Biochemist: A lone tyrosine supplies the only aromatic side chain at this site, on a TrkA C-terminal domain-containing protein from Cyanobacteriota. The binder is a nanobody, numbered sequentially along its chain.

Target sequence: MLENHKLVDPSLVSVLILPNSSYCGISLNDIKIPEKCTLMGLLREGQIIPVKDNPTIYPEDYILAIAIHPMMVPALKVTLKKTRPCYYSLNDCLLEA

Starting nanobody: QVQLQESGGGLEQPGGSLRLSCATSGVSGVIIVMGWYRQAPGKQRELVATFISEDKTYYADFVEGRFTISRDNAKNTVYLQMNGLRPEDTAVYYCHAAELDTSTLETSNYWGQGTQVTVSS

Modelled complex:
Amino acid sequence: MLENHKLVDPSLVSVLILPNSSYCGISLNDIKIPEKCTLMGLLREGQIIPVKDNPTIYPEDYILAIAIHPMMVPALKVTLKKTRPCYYSLNDCLLEA
Amino acid sequence: QVQLQESGGGLEQPGGSLRLSCATSGVSGVIIVMGWYRQAPGKQRELVATFISEDKTYYADFVEGRFTISRDNAKNTVYLQMNGLRPEDTAVYYCHAAELDTSTLETSNYWGQGTQVTVSS
Repeated sequence: MLENHKLVDPSLVSVLILPNSSYCGISLNDIKIPEKCTLMGLLREGQIIPVKDNPTIYPEDYILAIAIHPMMVPALKVTLKKTRPCYYSLNDCLLEA
Repeated sequence: QVQLQESGGGLEQPGGSLRLSCATSGVSGVIIVMGWYRQAPGKQRELVATFISEDKTYYADFVEGRFTISRDNAKNTVYLQMNGLRPEDTAVYYCHAAELDTSTLETSNYWGQGTQVTVSS
């Protein structure tokens, strides 16, 4: 995989939200991410919804975040990819009772 | 196809000020990061200040409150106001932008030609 070498310190991280994501159904500004990282917004249907709008996270969204230093990228990815037990709905992250 | 054009560098005395400008054209995706890097001879290029998303900014620790990044969206221009200049600020300053292609989620980095800032000792 020889693509995409960055030439800059801030690095974009994008994570597809699946129904079993720990963040599904949560407002974007309520999630916690590692130090020296910042949320940028959600990508939904080809459009970026900025952090200031505080959108609710749904399946098929991408959470967009930036690691200020590349060393934080692995921790940021692990954090954003957290999962939780999920019921059998493919598209419904709000059905967990 | 993003093009970045810098201006405003020059020679200054310690404690002096300069204002760098970077004009942007040719954007087809979404600019997600835009700001300033610098490179002194024999050193690696380092981040000075950048916008991240709409109004969030990051400054390197060495800036120590002396530089301010700002922008004028009507002119598609980003500025770096540099005050309290020191000899160690001598470097080529580069404008940088990262463009996100929202259909592929790939990013592209664009650099200006650089503008020399020299602070005499």

Structural biologist: That is the target's Tyr62, on a strand, as are its Leu12, Met40, Leu43 and Ile66. All structures here are models, and binding effects are predicted from them, not measured. Each design is compared with the best so far, the reference.

Biochemist: What does p.Glu54Val do in the nanobody's CDR2?

Structural biologist: Predicted binding is reduced. Glutamate and valine both just graze the target's Pro50 and Lys52, but valine cannot complement the lysine's charge, which may matter. In the nanobody's framework, Tyr37 gains a hydrogen bond to the backbone of target Val8, while Leu47 leaves target Pro10.

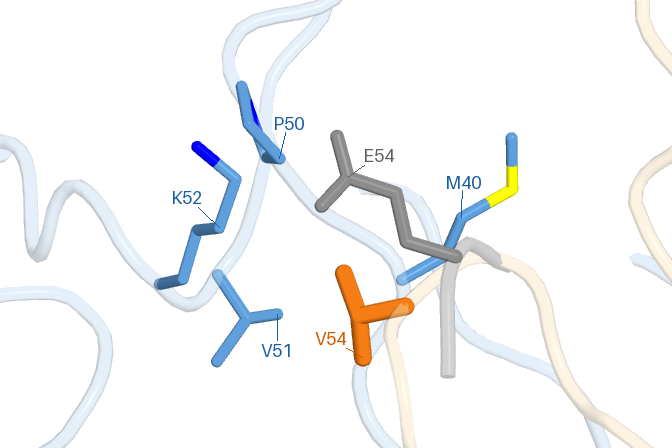
The p.Glu54Val swap, old side chain gray and new orange, with target Met40, Pro50, Val51 and Lys52 in blue. Here and below, any dashes link polar atoms that lie close in one sampled model; the text counts only contacts that most of the models share.

Biochemist: And p.Glu54Ile, with p.Glu106Arg in CDR3?

Structural biologist: This design ranks lower. Ile54 brushes only the target's Pro50, and position 106 has no lasting contact either way. The nanobody's Leu47 and Thr102 lose target Pro10 and Leu43, respectively. We keep the starting sequence.

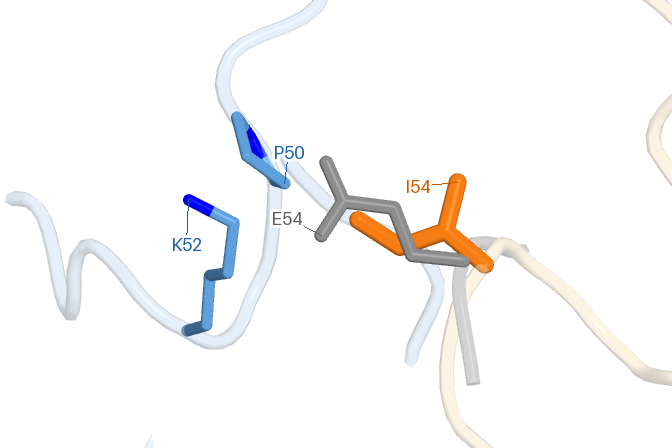
The p.Glu54Ile swap beside target Pro50 and Lys52.

Biochemist: What about p.Ser53Gly and p.Tyr58Trp, both in CDR2?

Structural biologist: The pair is predicted to stabilize the complex and becomes the reference. Glycine gives up serine's contact with target Met40, while tryptophan lies against target Ile68 as tyrosine does. A broader ring may cover that hydrophobic side chain better, though neither swap can be credited alone.

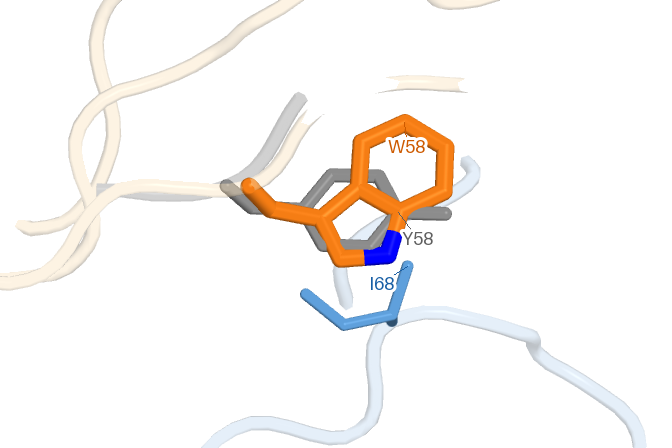
The p.Tyr58Trp swap with target Ile68.

Biochemist: How do p.Leu100Arg and p.Leu105Ile fare in CDR3?

Structural biologist: Predicted binding is greatly reduced, and the nanobody sits differently. Leu100 rests on target Leu12, whereas arginine lies against Leu43 and Tyr62. Position 105, which touches both of those in the reference, keeps only Tyr62. A charge may be hard to accommodate on this greasy surface.

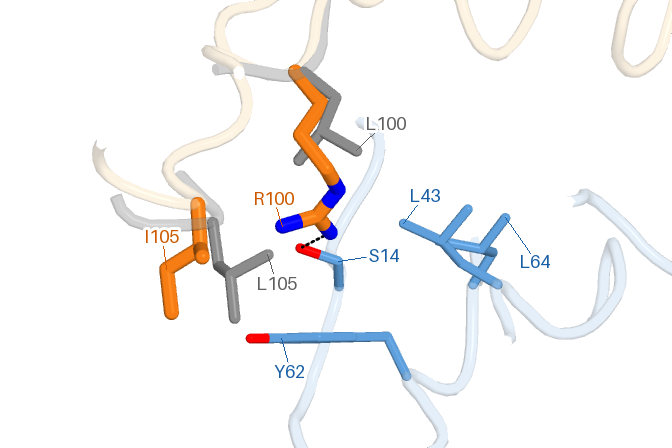
The p.Leu100Arg and p.Leu105Ile swaps near target Ser14, Leu43, Tyr62 and Leu64, with the reference laid onto the new pose.

Biochemist: Suppose we combine p.Glu54Asp and p.Leu105Trp?

Structural biologist: That design ranks far lower. It has no reliable modelled placement, so its contacts cannot be read. Aspartate shortens the reach toward target Lys52, and tryptophan may be too big for leucine's place on Leu43 and Tyr62, but both are conjectures.

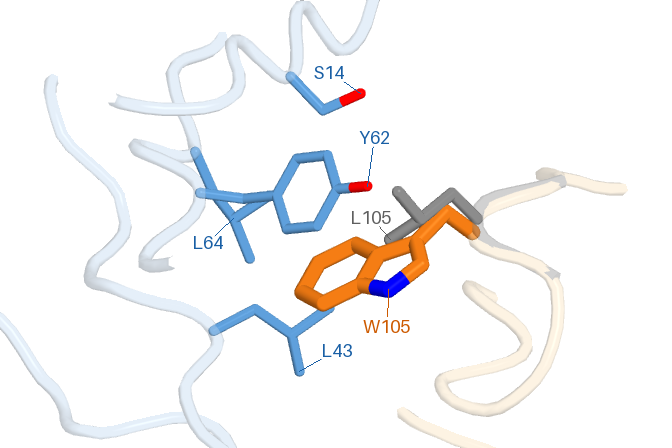
The p.Leu105Trp swap near target Ser14, Leu43, Tyr62 and Leu64, with the variant laid onto the reference pose.

Biochemist: What happens with p.Ile52Leu in CDR2?

Structural biologist: The nanobody is predicted to bind more tightly, and we carry the swap forward. Leucine retains isoleucine's contacts with target Thr38, Ile66 and Ile68, and adds Pro10. Branching farther from the backbone seems to let the same volume span the patch better.

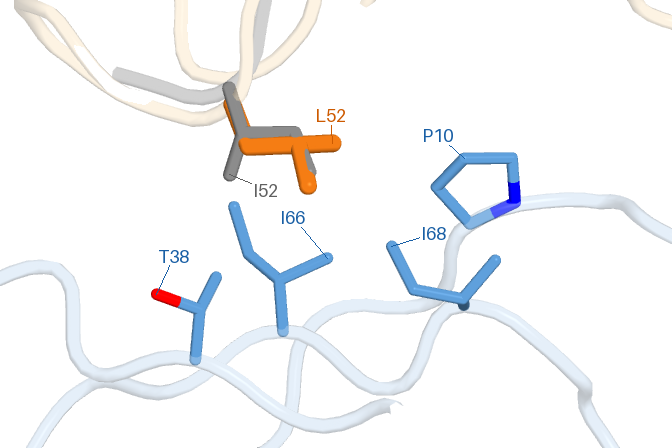
The p.Ile52Leu swap among target Pro10, Thr38, Ile66 and Ile68.

Biochemist: And p.Leu105Ile by itself?

Structural biologist: Predicted binding is essentially unchanged, so the reference stays. Isoleucine also meets target Leu43 and Tyr62, and the nanobody's Thr102 gains a hydrogen bond to the backbone of target Gly46. This tolerance points toward Arg100 as the problem in the earlier pair, although the reference has since changed.

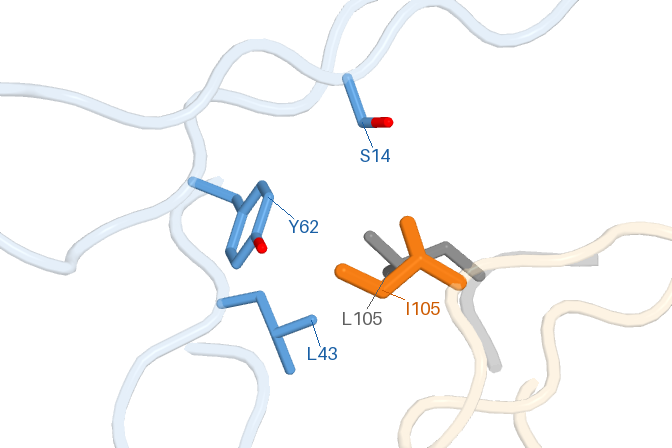
The p.Leu105Ile swap with target Ser14, Leu43 and Tyr62.

Biochemist: What of p.Val33Phe in CDR1, together with p.Leu105Trp?

Structural biologist: They are predicted to destabilize the complex severely. Phe33 extends valine's contact with target Pro10 to Ser11 and Ile66, but Trp105 keeps Leu43 and loses Tyr62. The nanobody's Thr102 and Thr107 also come away from target Ile48 and Leu12, respectively. The added bulk may keep CDR3 from settling.

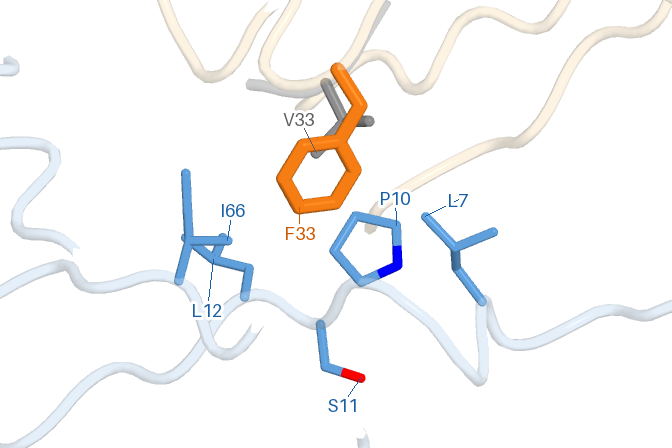
The p.Val33Phe swap with target Leu7, Pro10, Ser11, Leu12 and Ile66.

Biochemist: How does p.Leu52Phe compare?

Structural biologist: It ranks lower. The ring holds target Thr38, Ile66 and Ile68 but misses Pro10, as isoleucine does, which suggests that reaching the proline matters. Gains elsewhere do not compensate: the nanobody's Val30 meets target Met40, Lys56 meets Thr38, and Glu54 hydrogen-bonds to the backbone of Lys52.

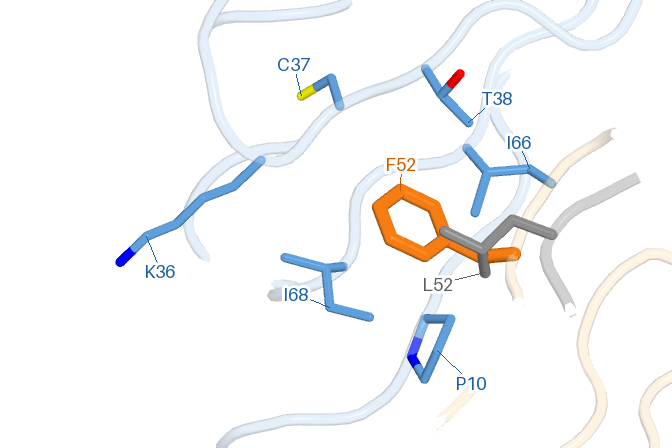
The p.Leu52Phe swap with target Pro10, Lys36, Cys37, Thr38, Ile66 and Ile68.

Biochemist: And p.Leu105Phe with p.Thr107Val, in CDR3?

Structural biologist: This design is predicted to bind much more weakly. In the reference, Leu105 covers target Leu43 and Tyr62, and Thr107 touches Leu12. The variant has no dependable pose to compare. An aromatic at 105 is again suspect, though the loss of threonine's hydroxyl could contribute.

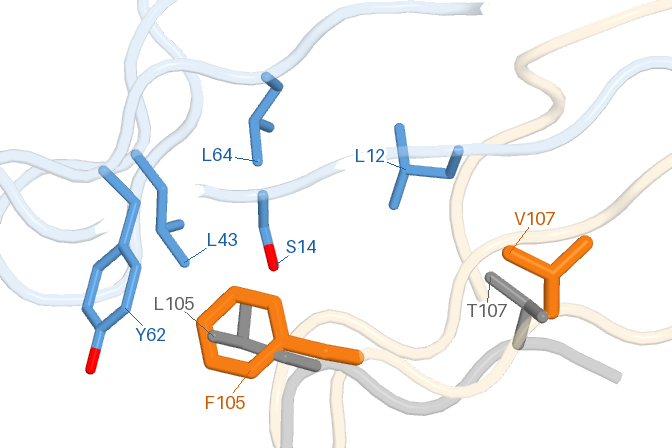
The p.Leu105Phe and p.Thr107Val swaps with target Leu12, Ser14, Leu43, Tyr62 and Leu64.

Biochemist: What does p.Thr102Phe do in that loop?

Structural biologist: Predicted binding is sharply reduced by this swap alone. Threonine nestles against target Leu43 and Ile48, while the phenylalanine design cannot be placed with confidence. Hydrophobic neighbors do not guarantee room for a ring, and crowding is a plausible cause.

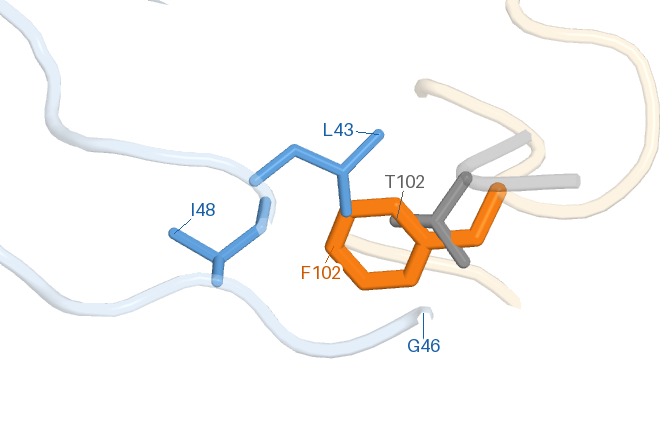
The p.Thr102Phe swap near target Leu43, Gly46 and Ile48, with the variant laid onto the reference pose.

Biochemist: What about p.Ile32Val in CDR1 and p.Ala98Ile in CDR3?

Structural biologist: Predicted binding is improved, making this the reference. The smaller Val32 preserves contact with target Leu12 and Met40. Ile98 grazes Pro10, where alanine has no steady contact, and the nanobody's Val33 now reaches target Ile66. Redistributing bulk may give a closer fit, but the two contributions cannot be separated.

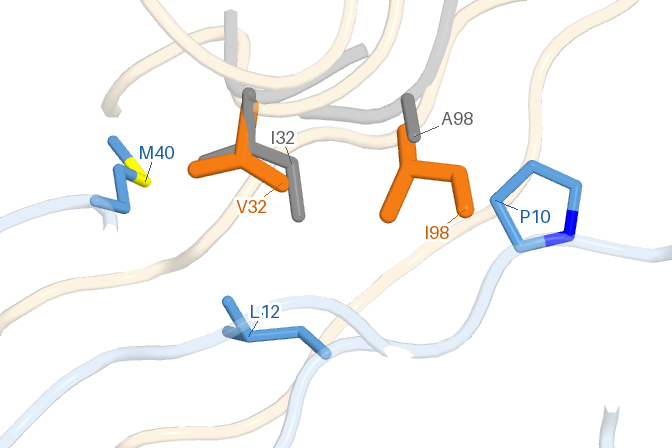
The p.Ile32Val and p.Ala98Ile swaps with target Pro10, Leu12 and Met40.

Biochemist: And p.Val30Ile plus p.Val33Gly, both in CDR1?

Structural biologist: The design ranks lower. Although larger, Ile30 only skims target Ile48, on which valine rests. Gly33 has no side chain for Pro10 and Ile66. The nanobody's Ile98 settles closer to Pro10, apparently without making up for the lost packing.

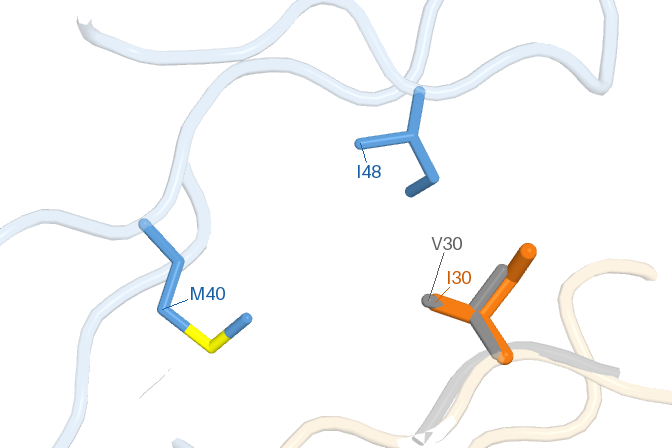
The p.Val30Ile swap near target Met40 and Ile48.

Biochemist: How do p.Leu52Ser and p.Thr102Ser fare?

Structural biologist: Together they are predicted to destabilize the complex greatly. Ser52 keeps only target Ile66, losing Pro10, Thr38 and Ile68. Ser102 leaves Ile48 and merely brushes Leu43 and Gly46, and the nanobody's Trp58 loses a contact with target Val8. Small polar side chains probably leave both hydrophobic patches underfilled.

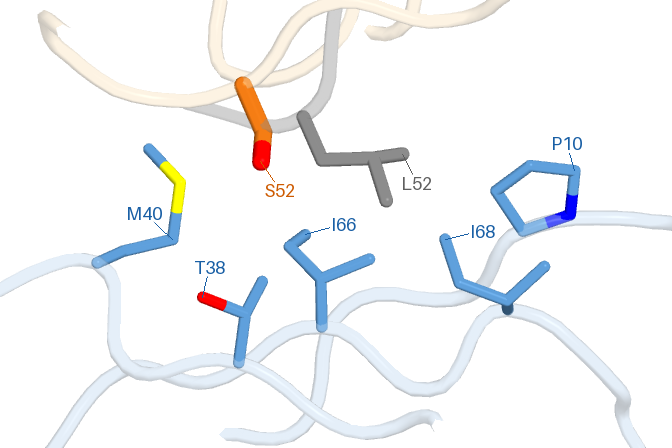
The p.Leu52Ser swap with target Pro10, Thr38, Met40, Ile66 and Ile68.

Biochemist: What comes of p.Val32Tyr with p.Leu52Val?

Structural biologist: Much weaker binding is predicted. Tyr32 adds target Ile66 to Leu12 and Met40, while the shorter Val52 keeps Pro10, Ile66 and Ile68 but loses Thr38. The nanobody's Leu47 also slips off Pro10. Tyrosine may crowd the interface, or valine may fall short.

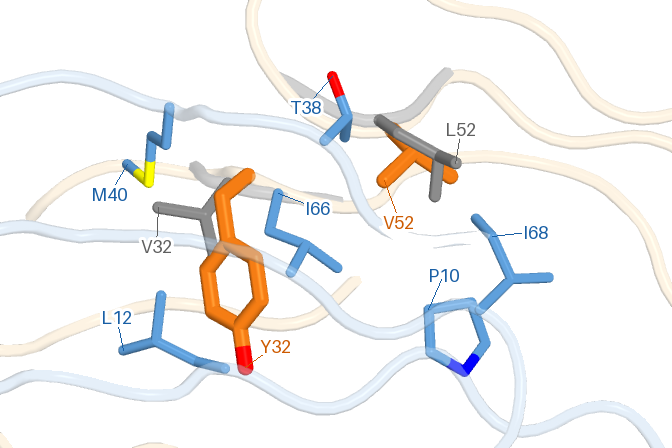
The p.Leu52Val and p.Val32Tyr swaps with target Pro10, Leu12, Thr38, Met40, Ile66 and Ile68.

Biochemist: And p.Thr50Asn in CDR2, with p.Leu100His?

Structural biologist: That pair ranks far lower. Threonine lightly touches target Pro10 and Ile68, asparagine only Pro10. His100 keeps leucine's contact with Leu12 but loses Leu64, and the nanobody's Leu105 comes off target Leu43. Like arginine, histidine may be too polar here, though neither appears as a lone swap.

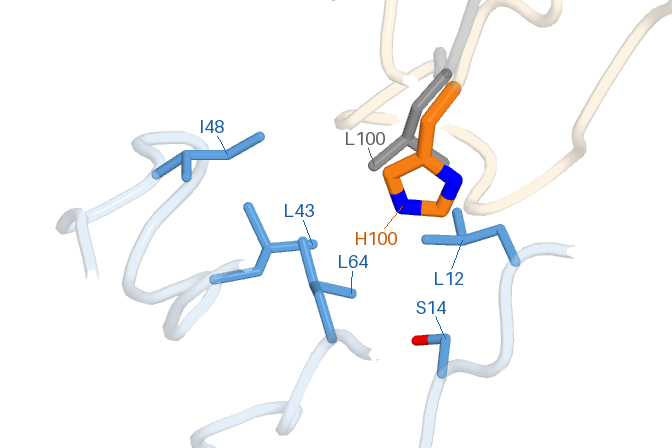
The p.Leu100His swap with target Leu12, Ser14, Leu43, Ile48 and Leu64.

Biochemist: Which design is best overall?

Structural biologist: The one carrying p.Ile32Val, p.Ile52Leu, p.Ser53Gly, p.Tyr58Trp and p.Ala98Ile. It ranks far higher than the start, with a confidently predicted interface.

Final nanobody: QVQLQESGGGLEQPGGSLRLSCATSGVSGVIVVMGWYRQAPGKQRELVATFLGEDKTWYADFVEGRFTISRDNAKNTVYLQMNGLRPEDTAVYYCHAIELDTSTLETSNYWGQGTQVTVSS

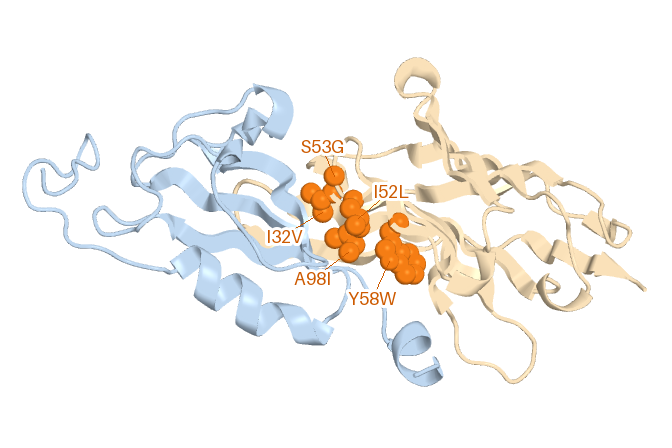
The final complex, target pale blue and nanobody pale orange, with side chains that differ from the start as orange spheres.

Biochemist: So what does this target want from a binder?

Structural biologist: The predictions favor closely fitted, mostly aliphatic side chains. In CDR2, Leu52 spans target Pro10, Thr38, Ile66 and Ile68, while Trp58 covers Val8 and Ile68, and Glu54 stays beside Lys52. In CDR1, the nanobody's compact valines 30, 32 and 33 meet target Ile48, Leu12, Met40, Pro10 and Ile66. From the framework, Leu47 rests on target Val8 and Pro10, and Tyr37 hydrogen-bonds to Asp9.

In CDR3, they favor Leu100 on target Leu12 and Leu64, threonines at 102 and 107, and leucine or isoleucine at 105 against target Leu43 and Tyr62. They argue against phenylalanine at nanobody position 52 or 102. Less certainly, because those swaps come in pairs, they disfavor aromatics at 32, 33 or 105, polar residues at 100, and shrinking 33, 52 or 102.